A histidine on one of the target's helices sits at the centre of the binding site, with a serine and a glutamate to one side and a loop rich in proline, valine and isoleucine to the other. The target is a low molecular weight phosphotyrosine protein phosphatase from Actinomycetes, and the design is a 65-residue minibinder.

Target sequence: MTETNSHKPTVLFVCVHNAGRSQMAAAYLEHLSRGAIDVRSAGSRPAKEVNPAVVEAMAEDGIDISGRTTKQLTSEQLHDANMVITLGGGVDVPVIPGRKYEDWELTDPAGKDVGAARVLRDDIKARVQSLVSGLLPALHPDAS

Starting binder sequence: QTLRERFQKAFALADNMEEYAEAYRDWEKEYEKMKSKKEKEEALDWAFDFSMQFMKRLRRRRAQQ

This is the structural model for those sequences.
């Protein structure tokens, strides 16, 4: 991990399964940041696959995550991130000094239909839009 | 005295977020000198374990106030 010329902040989204919430948040931030942010996601106990209802909900908004895989959260990912966002309860990470931490109170879409995934998607999209405005003022000079 | 033992003590002695941050920053300086990928991975794992122990201790204190 070289720190040289690291203009991109690294944002890590964490949920329990890395199958819904963190996948949606990562996809939106990648899309909206246009490569200006190094976006990662992981789960504390990853599911075998990304939730199909979540894939469907994202596809309705023009974002294809069908090829994404779930990933195990590691100490290296936490150390390397500038900002860590936990998505809902059940995830416990150490606070690393000098890093920004947020917790987004979001429901787990596991076992729910695509309707529940759409509500969650819309909430996450709005939160990511706000996040981008705060992280990348040059791209969104009038957004707060 | 190993690096792990040194920092196990330092994190255990921290009484607040400021002292913890100082211990963590001192650990990072040593971490950045490490050359072996395996050594770095192990150091991250035990440092994070010590960090979680500190967080649990702090939470217990706040819950008992």
């Amino acid at each position: 991990m070289t720190e040289t010329n690291s203009h991109k902040p690294t944002v890590l989204f964490v949920c329990v399964h890395n199958a819904g919430r963190s996948q949606m948040a990562a996809a939106y931030l990648e899309h909206l940041s246009r490569g200006a942010i190094d976006v990662r996601s992981a789960g504390s106990r990853p599911a075998k696959e990304v939730n199909p209802a979540v894939v469907e909900a994202m596809a309705e908004d023009g974002i294809d995550i069908s090829g994404r895989t779930t990933k195990q959260l590691t100490s290296e990912q936490l150390h390397d991130a500038n900002m860590v966002i936990t998505l809902g309860g059940g995830v416990d990470v150490p606070v690393i000094p000098g890093r920004k931490y947020e917790d987004w109170e979001l429901t787990d879409p596991a076992g729910k239909d695509v309707g529940a995934a759409r509500v969650l998607r819309d909430d996450i999209k709005a939160r990511v839009q706000s996040l981008v405005s705060g992280l990348l003022p040059a791209l969104h000079p009038d957004a707060s | 005295q190993t690096l792990r033992e040194r920092f196990q003590k330092a994190f255990a002695l921290a009484d607040n977020m400021e002292e913890y941050a100082e211990a963590y920053r001192d650990w990072e300086k040593e971490y950045e000198k490490m050359k072996s990928k395996k050594e770095k991975e192990e150091a991250l794992d035990w440092a994070f374990d010590f960090s979680m122990q500190f967080m649990k201790r702090l939470r217990r204190r706040r819950a008992q106030q």

In the starting design, binder helices 2 and 3 surround this histidine, His79, and lie along the target loop from Asp92 to Pro97. All structures and shifts in binding described here come from computation, with no experimental measurement.

## Mutant 1: Y24W

Binder Tyr24, on helix 2, hydrogen-bonds to target His79 and rests against Ile96 and Pro97. Swapping it for tryptophan is predicted to improve binding, and this mutant becomes the running best. Trp24 keeps both loop contacts, while binder Glu28 takes over hydrogen bonding to His79 and binder Met55 eases away from target Val95. The larger ring probably covers the nonpolar loop more fully.

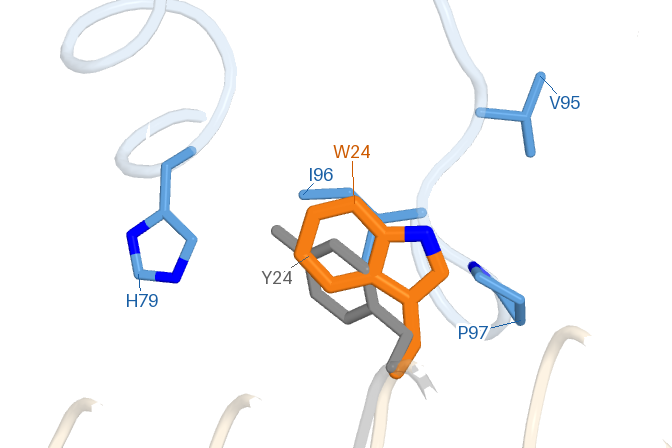
Y24W is shown with the old side chain in gray, the new one in orange, and target His79, Val95, Ile96 and Pro97 in blue. These views use one predicted model apiece and draw its polar contacts as dashes; some don't hold up in repeat predictions, and the text doesn't count them.

## Mutant 2: E28R

Binder Glu28, on helix 2, lies against target His79, hydrogen-bonds to it and forms a salt bridge with Arg99. With arginine in its place, predicted binding is far weaker. Arg28 makes no lasting contact with the target, and its positive charge is probably unwelcome near Arg99.

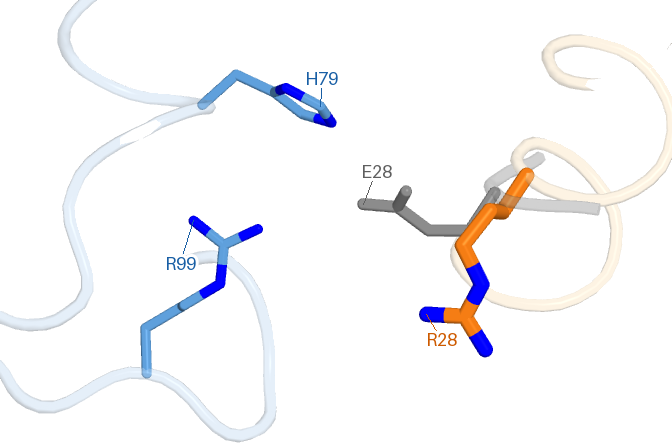
E28R is shown beside target His79 and Arg99.

## Mutant 3: Y20H

Binder Tyr20, on helix 2, hydrogen-bonds to the backbone of target Val95 and leans on Pro97. Histidine here is predicted to diminish binding. His20 only grazes Val95; binder Met17 gains contact with that valine, and binder Glu28 fits less closely against target His79. The shorter side chain seems unable to reach the backbone while covering the proline.

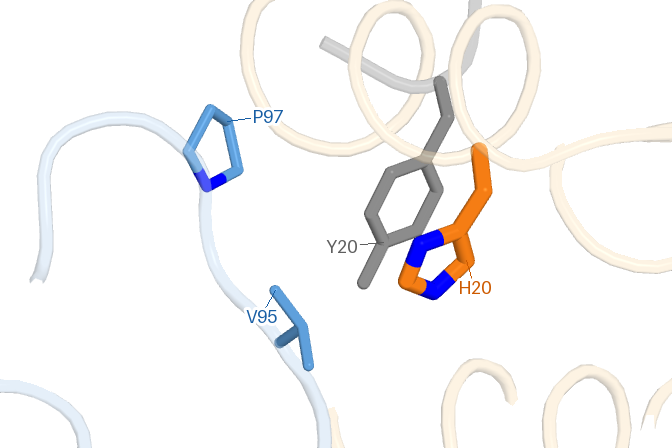
Y20H appears with target Val95 and Pro97.

## Mutant 4: Y31R

Arginine replaces binder Tyr31, a helix 2 residue that sits against target His79 in the running best. The predicted effect is negative. Arg31 forms a salt bridge with target Glu76, and binder Leu44 meets target Ser75, but the ring contact is gone, as is the bridge from binder Glu28 to target Arg99. The new ion pair apparently does not repay these losses.

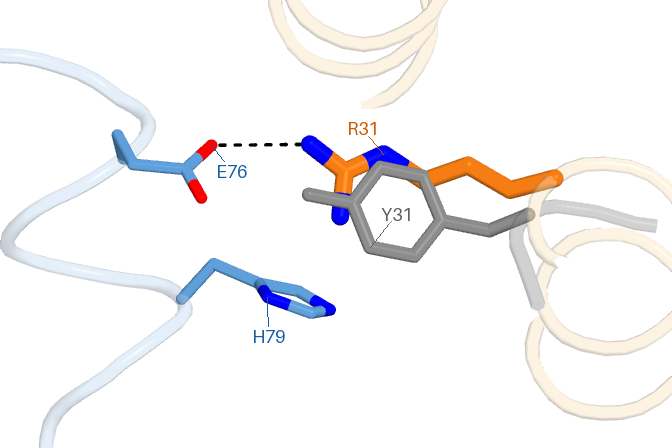
Target Glu76 and His79 are drawn around Y31R.

## Mutant 5: E28H

This swap puts histidine in place of binder Glu28, the partner of target His79 and Arg99. Predicted affinity is lower. His28 merely brushes His79, with neither the hydrogen bond nor the salt bridge, which suggests that a mostly neutral ring is a poor substitute for the carboxylate.

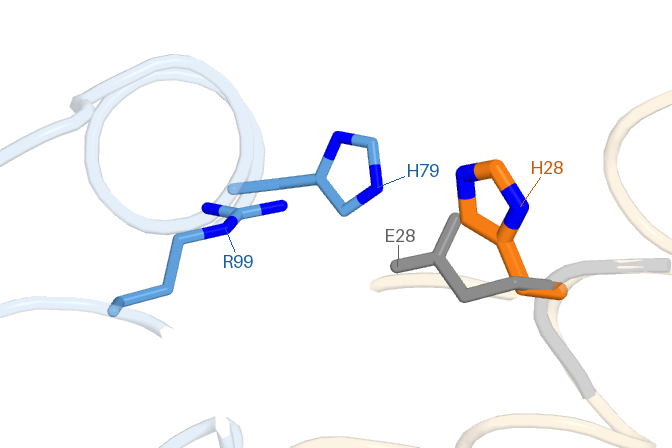
E28H is drawn with target His79 and Arg99.

## Mutant 6: M52K

Binder Met52, on helix 3, lies across target Asp92 and Pro94. A swap to lysine is predicted to impair binding. Lys52 keeps only the Pro94 contact and forms no salt bridge with Asp92, while binder Leu44 gains contact with target Ser75. This spot seems to suit a long nonpolar chain better than a charged one, despite the nearby acid.

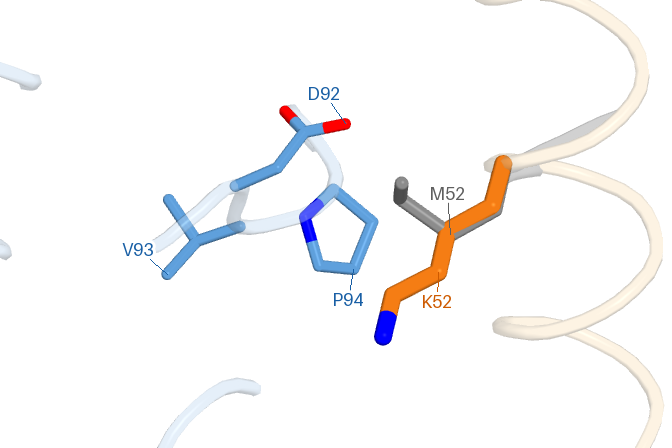
M52K is shown next to target Asp92, Val93 and Pro94.

## Mutant 7: Y31S

Serine replaces binder Tyr31, whose ring flanks target His79. Predicted binding is weaker than for the running best. Ser31 has no persistent target contact, although binder Leu44 again reaches target Ser75. Together with Y31R, this suggests that the ring's contact with the histidine is worth keeping.

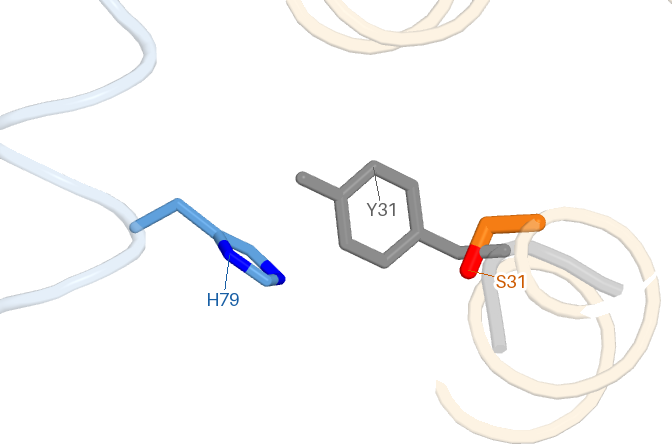
Y31S appears beside target His79.

## Mutant 8: D45Y

Binder Asp45, on helix 3, hydrogen-bonds to target Ser75. Tyrosine at this position is predicted to diminish binding greatly. Tyr45 loses the bond and finds no stable partner, probably because its bulky ring cannot place a polar group where the short carboxylate meets the serine.

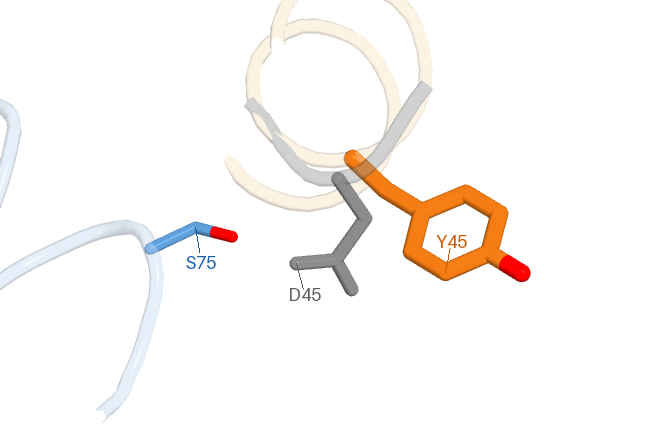
D45Y is shown with target Ser75.

## Mutant 9: E28Q

Glutamine keeps the shape of binder Glu28, which engages target His79 and Arg99, but carries no charge. The swap is predicted to impair binding. Gln28 still hydrogen-bonds to His79 but lacks the close fit against it and the salt bridge to Arg99. The hydrogen bond alone therefore seems insufficient to match glutamate.

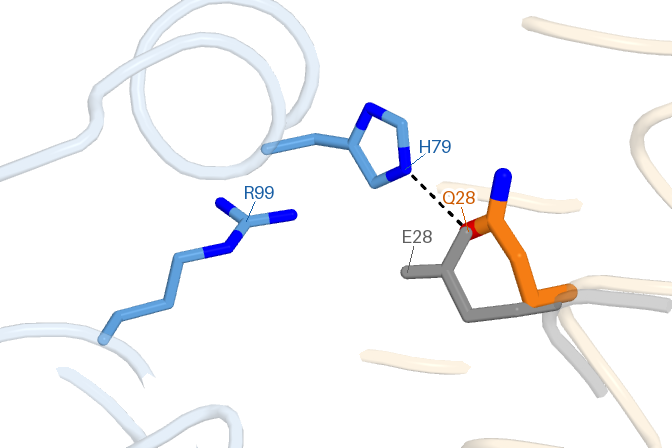
Target His79 and Arg99 are drawn near E28Q.

## Mutant 10: Y20I

Isoleucine replaces binder Tyr20, which contacts target Pro97 and the Val95 backbone. The mutant has lower predicted affinity. Ile20 still touches Pro97, but its side chain cannot hydrogen-bond. Binder Met17, Leu44 and Met55 gain contacts with target Pro97, Ser75 and Val95, respectively, without making up the difference. Both swaps at position 20 lose the backbone bond, making that loss the likely cause.

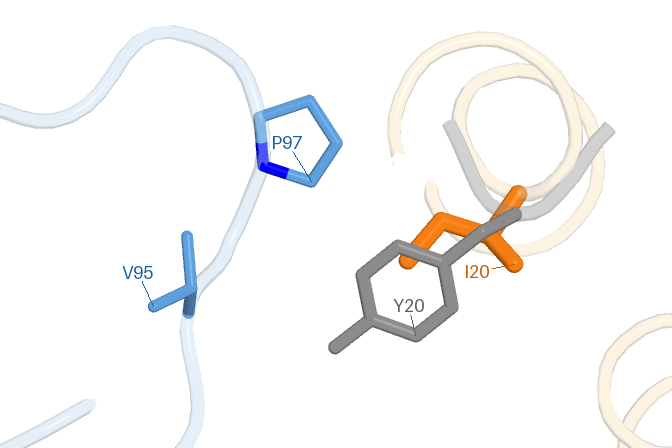
Y20I is shown alongside target Val95 and Pro97.

## Mutant 11: M52T

Binder Met52, spanning target Asp92 and Pro94, is changed to threonine. Here the predicted effect is negative. Thr52 makes only a glancing contact with Pro94, and the short, branched side chain probably lacks the reach to lie along the loop.

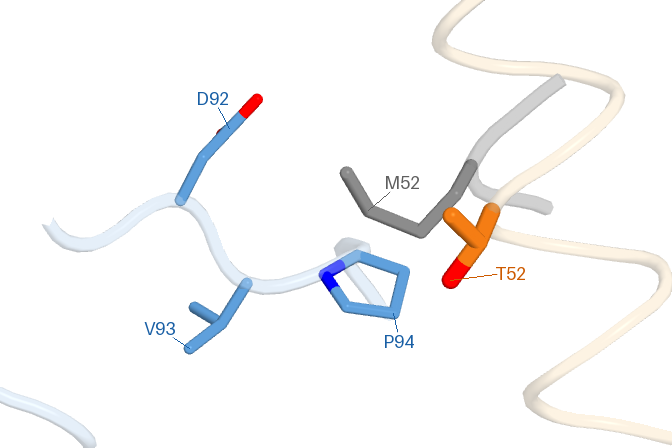
M52T appears with target Asp92, Val93 and Pro94.

## Mutant 12: E41D

Binder Glu41, on helix 3, sits close to the like charge of target Glu76. Shortening it to aspartate leaves predicted binding about the same, and the swap is not kept. Asp41 remains near Glu76, so any repulsion presumably persists. A new contact between binder Ser51 and target Pro94 brings no evident benefit.

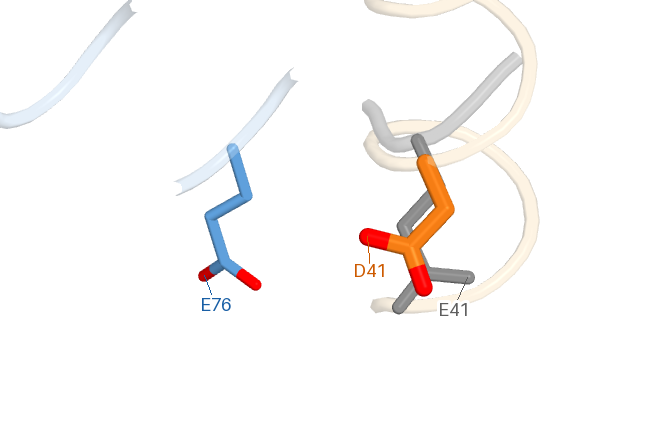
E41D is drawn beside target Glu76.

## Mutant 13: A10K

Lysine replaces binder Ala10, on helix 1, which has no regular contact with the target. The predicted effect is neutral, and the running best stands. Lys10 also stays clear of the target. The salt bridge from binder Glu28 to target Arg99 disappears, hinting that this pair is not essential in itself.

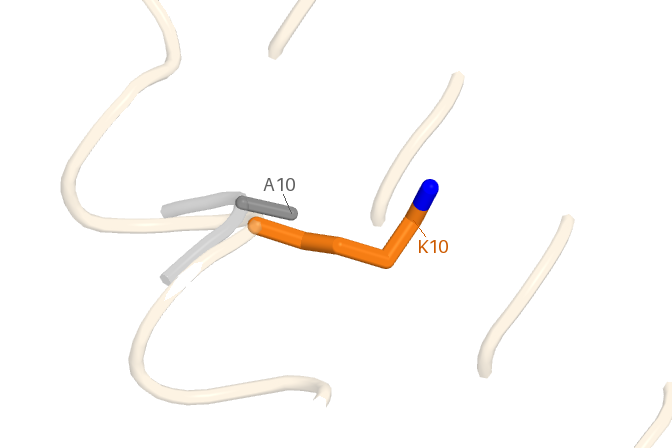
A10K is shown with no target residue near enough to be drawn.

## Mutant 14: W24V

Binder Trp24, which covers target Ile96 and Pro97, is swapped for valine. Predicted affinity is much lower. The complex cannot be modelled in a reliable arrangement, so no new contacts can be assigned. Valine may be too small to supply the nonpolar surface that seats helix 2 on the loop.

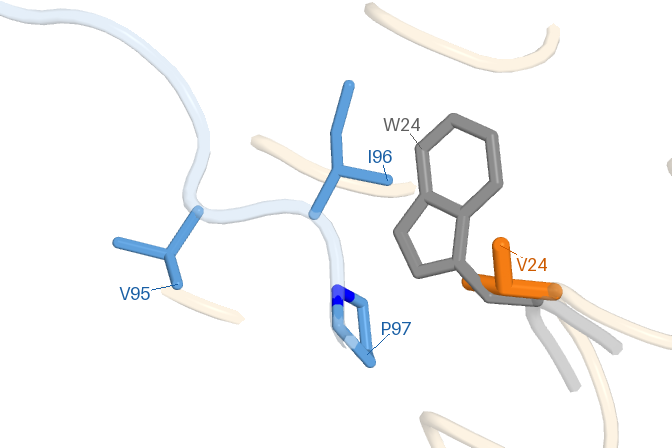
W24V is shown with target Val95, Ile96 and Pro97.

## Mutant 15: E28L

Leucine puts a nonpolar side chain where binder Glu28 meets target His79 and Arg99. This is predicted to impair binding severely. Leu28 holds no steady contact, and binder Trp27 and Phe48 also part from His79. Removing the polar partner seems to unsettle the histidine's wider surroundings, and no replacement tried here matches glutamate.

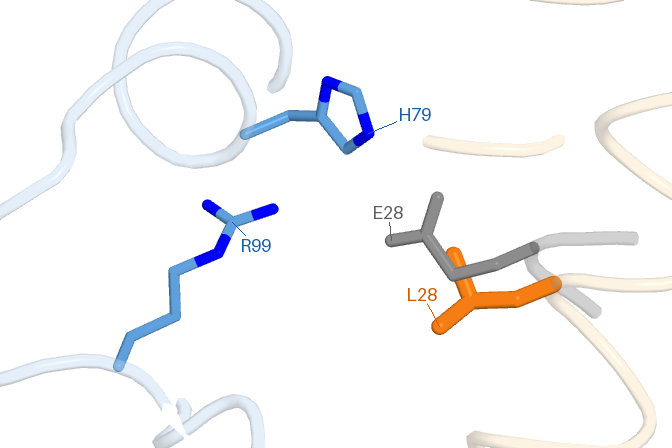
E28L appears near target His79 and Arg99.

## Mutant 16: M55Q

Binder Met55, on helix 3, only skims target Val95 in the running best. With glutamine there, predicted affinity is essentially unchanged, and methionine stays. Gln55 hydrogen-bonds to the backbone of target Val93 and Val95 and nestles against Pro94 and Val95, while binder Leu44 meets target Ser75. The added contacts do not explain the flat result, though the cost of stripping water from the amide may offset them.

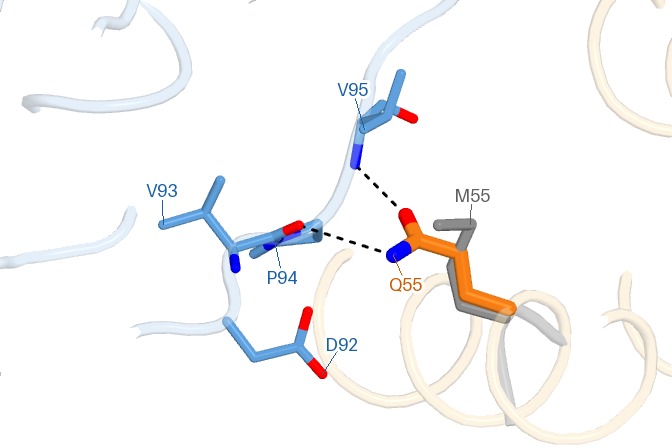
M55Q is drawn with target Asp92, Val93, Pro94 and Val95.

## Mutant 17: F48M

Binder Phe48, on helix 3, sits between the target's helix and loop, touching Ser75, Leu78, His79, Pro94 and Ile96. Methionine here is predicted to boost binding, and the mutant becomes the running best. Met48 keeps all these contacts except Ile96, and binder Met55 settles back onto target Val95. A flexible chain may fit this space more easily than a rigid ring.

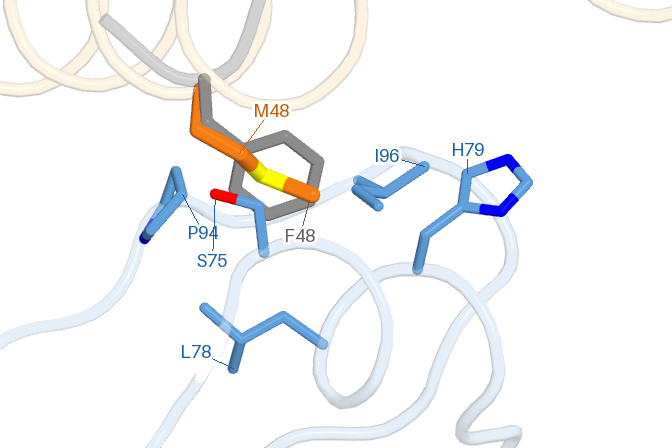
F48M is shown among target Ser75, Leu78, His79, Pro94 and Ile96.

## Mutant 18: M55Q with Met48

Glutamine again replaces binder Met55, which now rests on target Val95. Predicted binding is neither clearly stronger nor weaker, so the swap is not carried forward. Gln55 once more bonds to the backbone of target Val93 and Val95 and contacts Pro94 and Val95. Polar and nonpolar contacts seem about equally useful here.

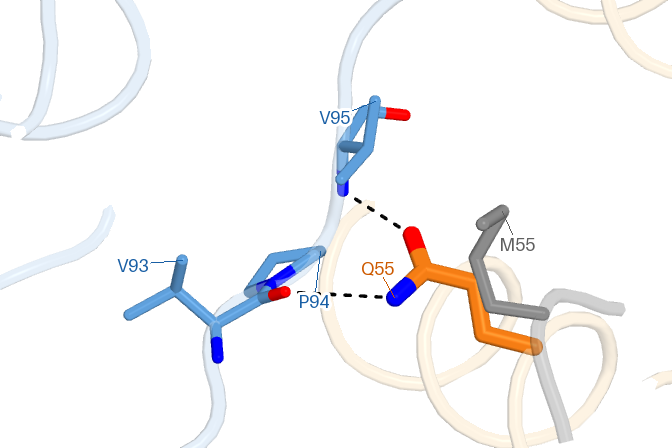
M55Q appears beside target Val93, Pro94 and Val95.

## The final design and the target's preferences

The best design overall is mutant 17, which carries Y24W and F48M. Its predicted binding is far stronger than that of the starting design, and its interface is modelled with confidence.

Final binder sequence: QTLRERFQKAFALADNMEEYAEAWRDWEKEYEKMKSKKEKEEALDWAMDFSMQFMKRLRRRRAQQ

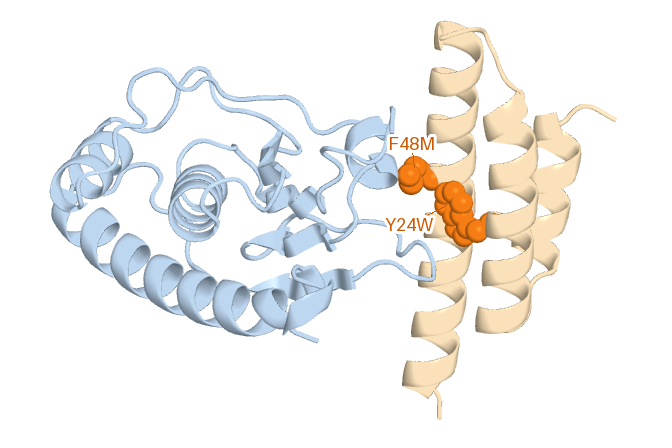
The final complex is shown with the target in pale blue, the binder in pale orange, and the side chains changed by Y24W and F48M as orange spheres.

The predictions favor a binder that encloses target His79 and covers the neighbouring nonpolar loop. Binder Trp27, Tyr31, Leu44 and Met48 surround the histidine, with flexible methionine preferred to phenylalanine at 48 and tyrosine to arginine or serine at 31. Acidic binder residues supply the hydrogen bonds in this region, Glu28 to His79 and Asp45 to Ser75. The salt bridge to target Arg99 is absent from the final model and appears dispensable.

Along the loop, the predictions favor a large aromatic residue at binder position 24, ideally tryptophan among those tried, a tyrosine at 20 that reaches the target's Val95 backbone, and a long nonpolar chain at 52. Position 55 accepts methionine or glutamine. Binder Ala21 touches target Pro97 and binder Arg59 pairs with target Asp92, but these positions, like 27 and 44, are untested. The swaps to avoid are those that shrink the side chains at 20, 24, 31 or 52, place a positive charge at 28, 31 or 52, or give up the carboxylates at 28 and 45.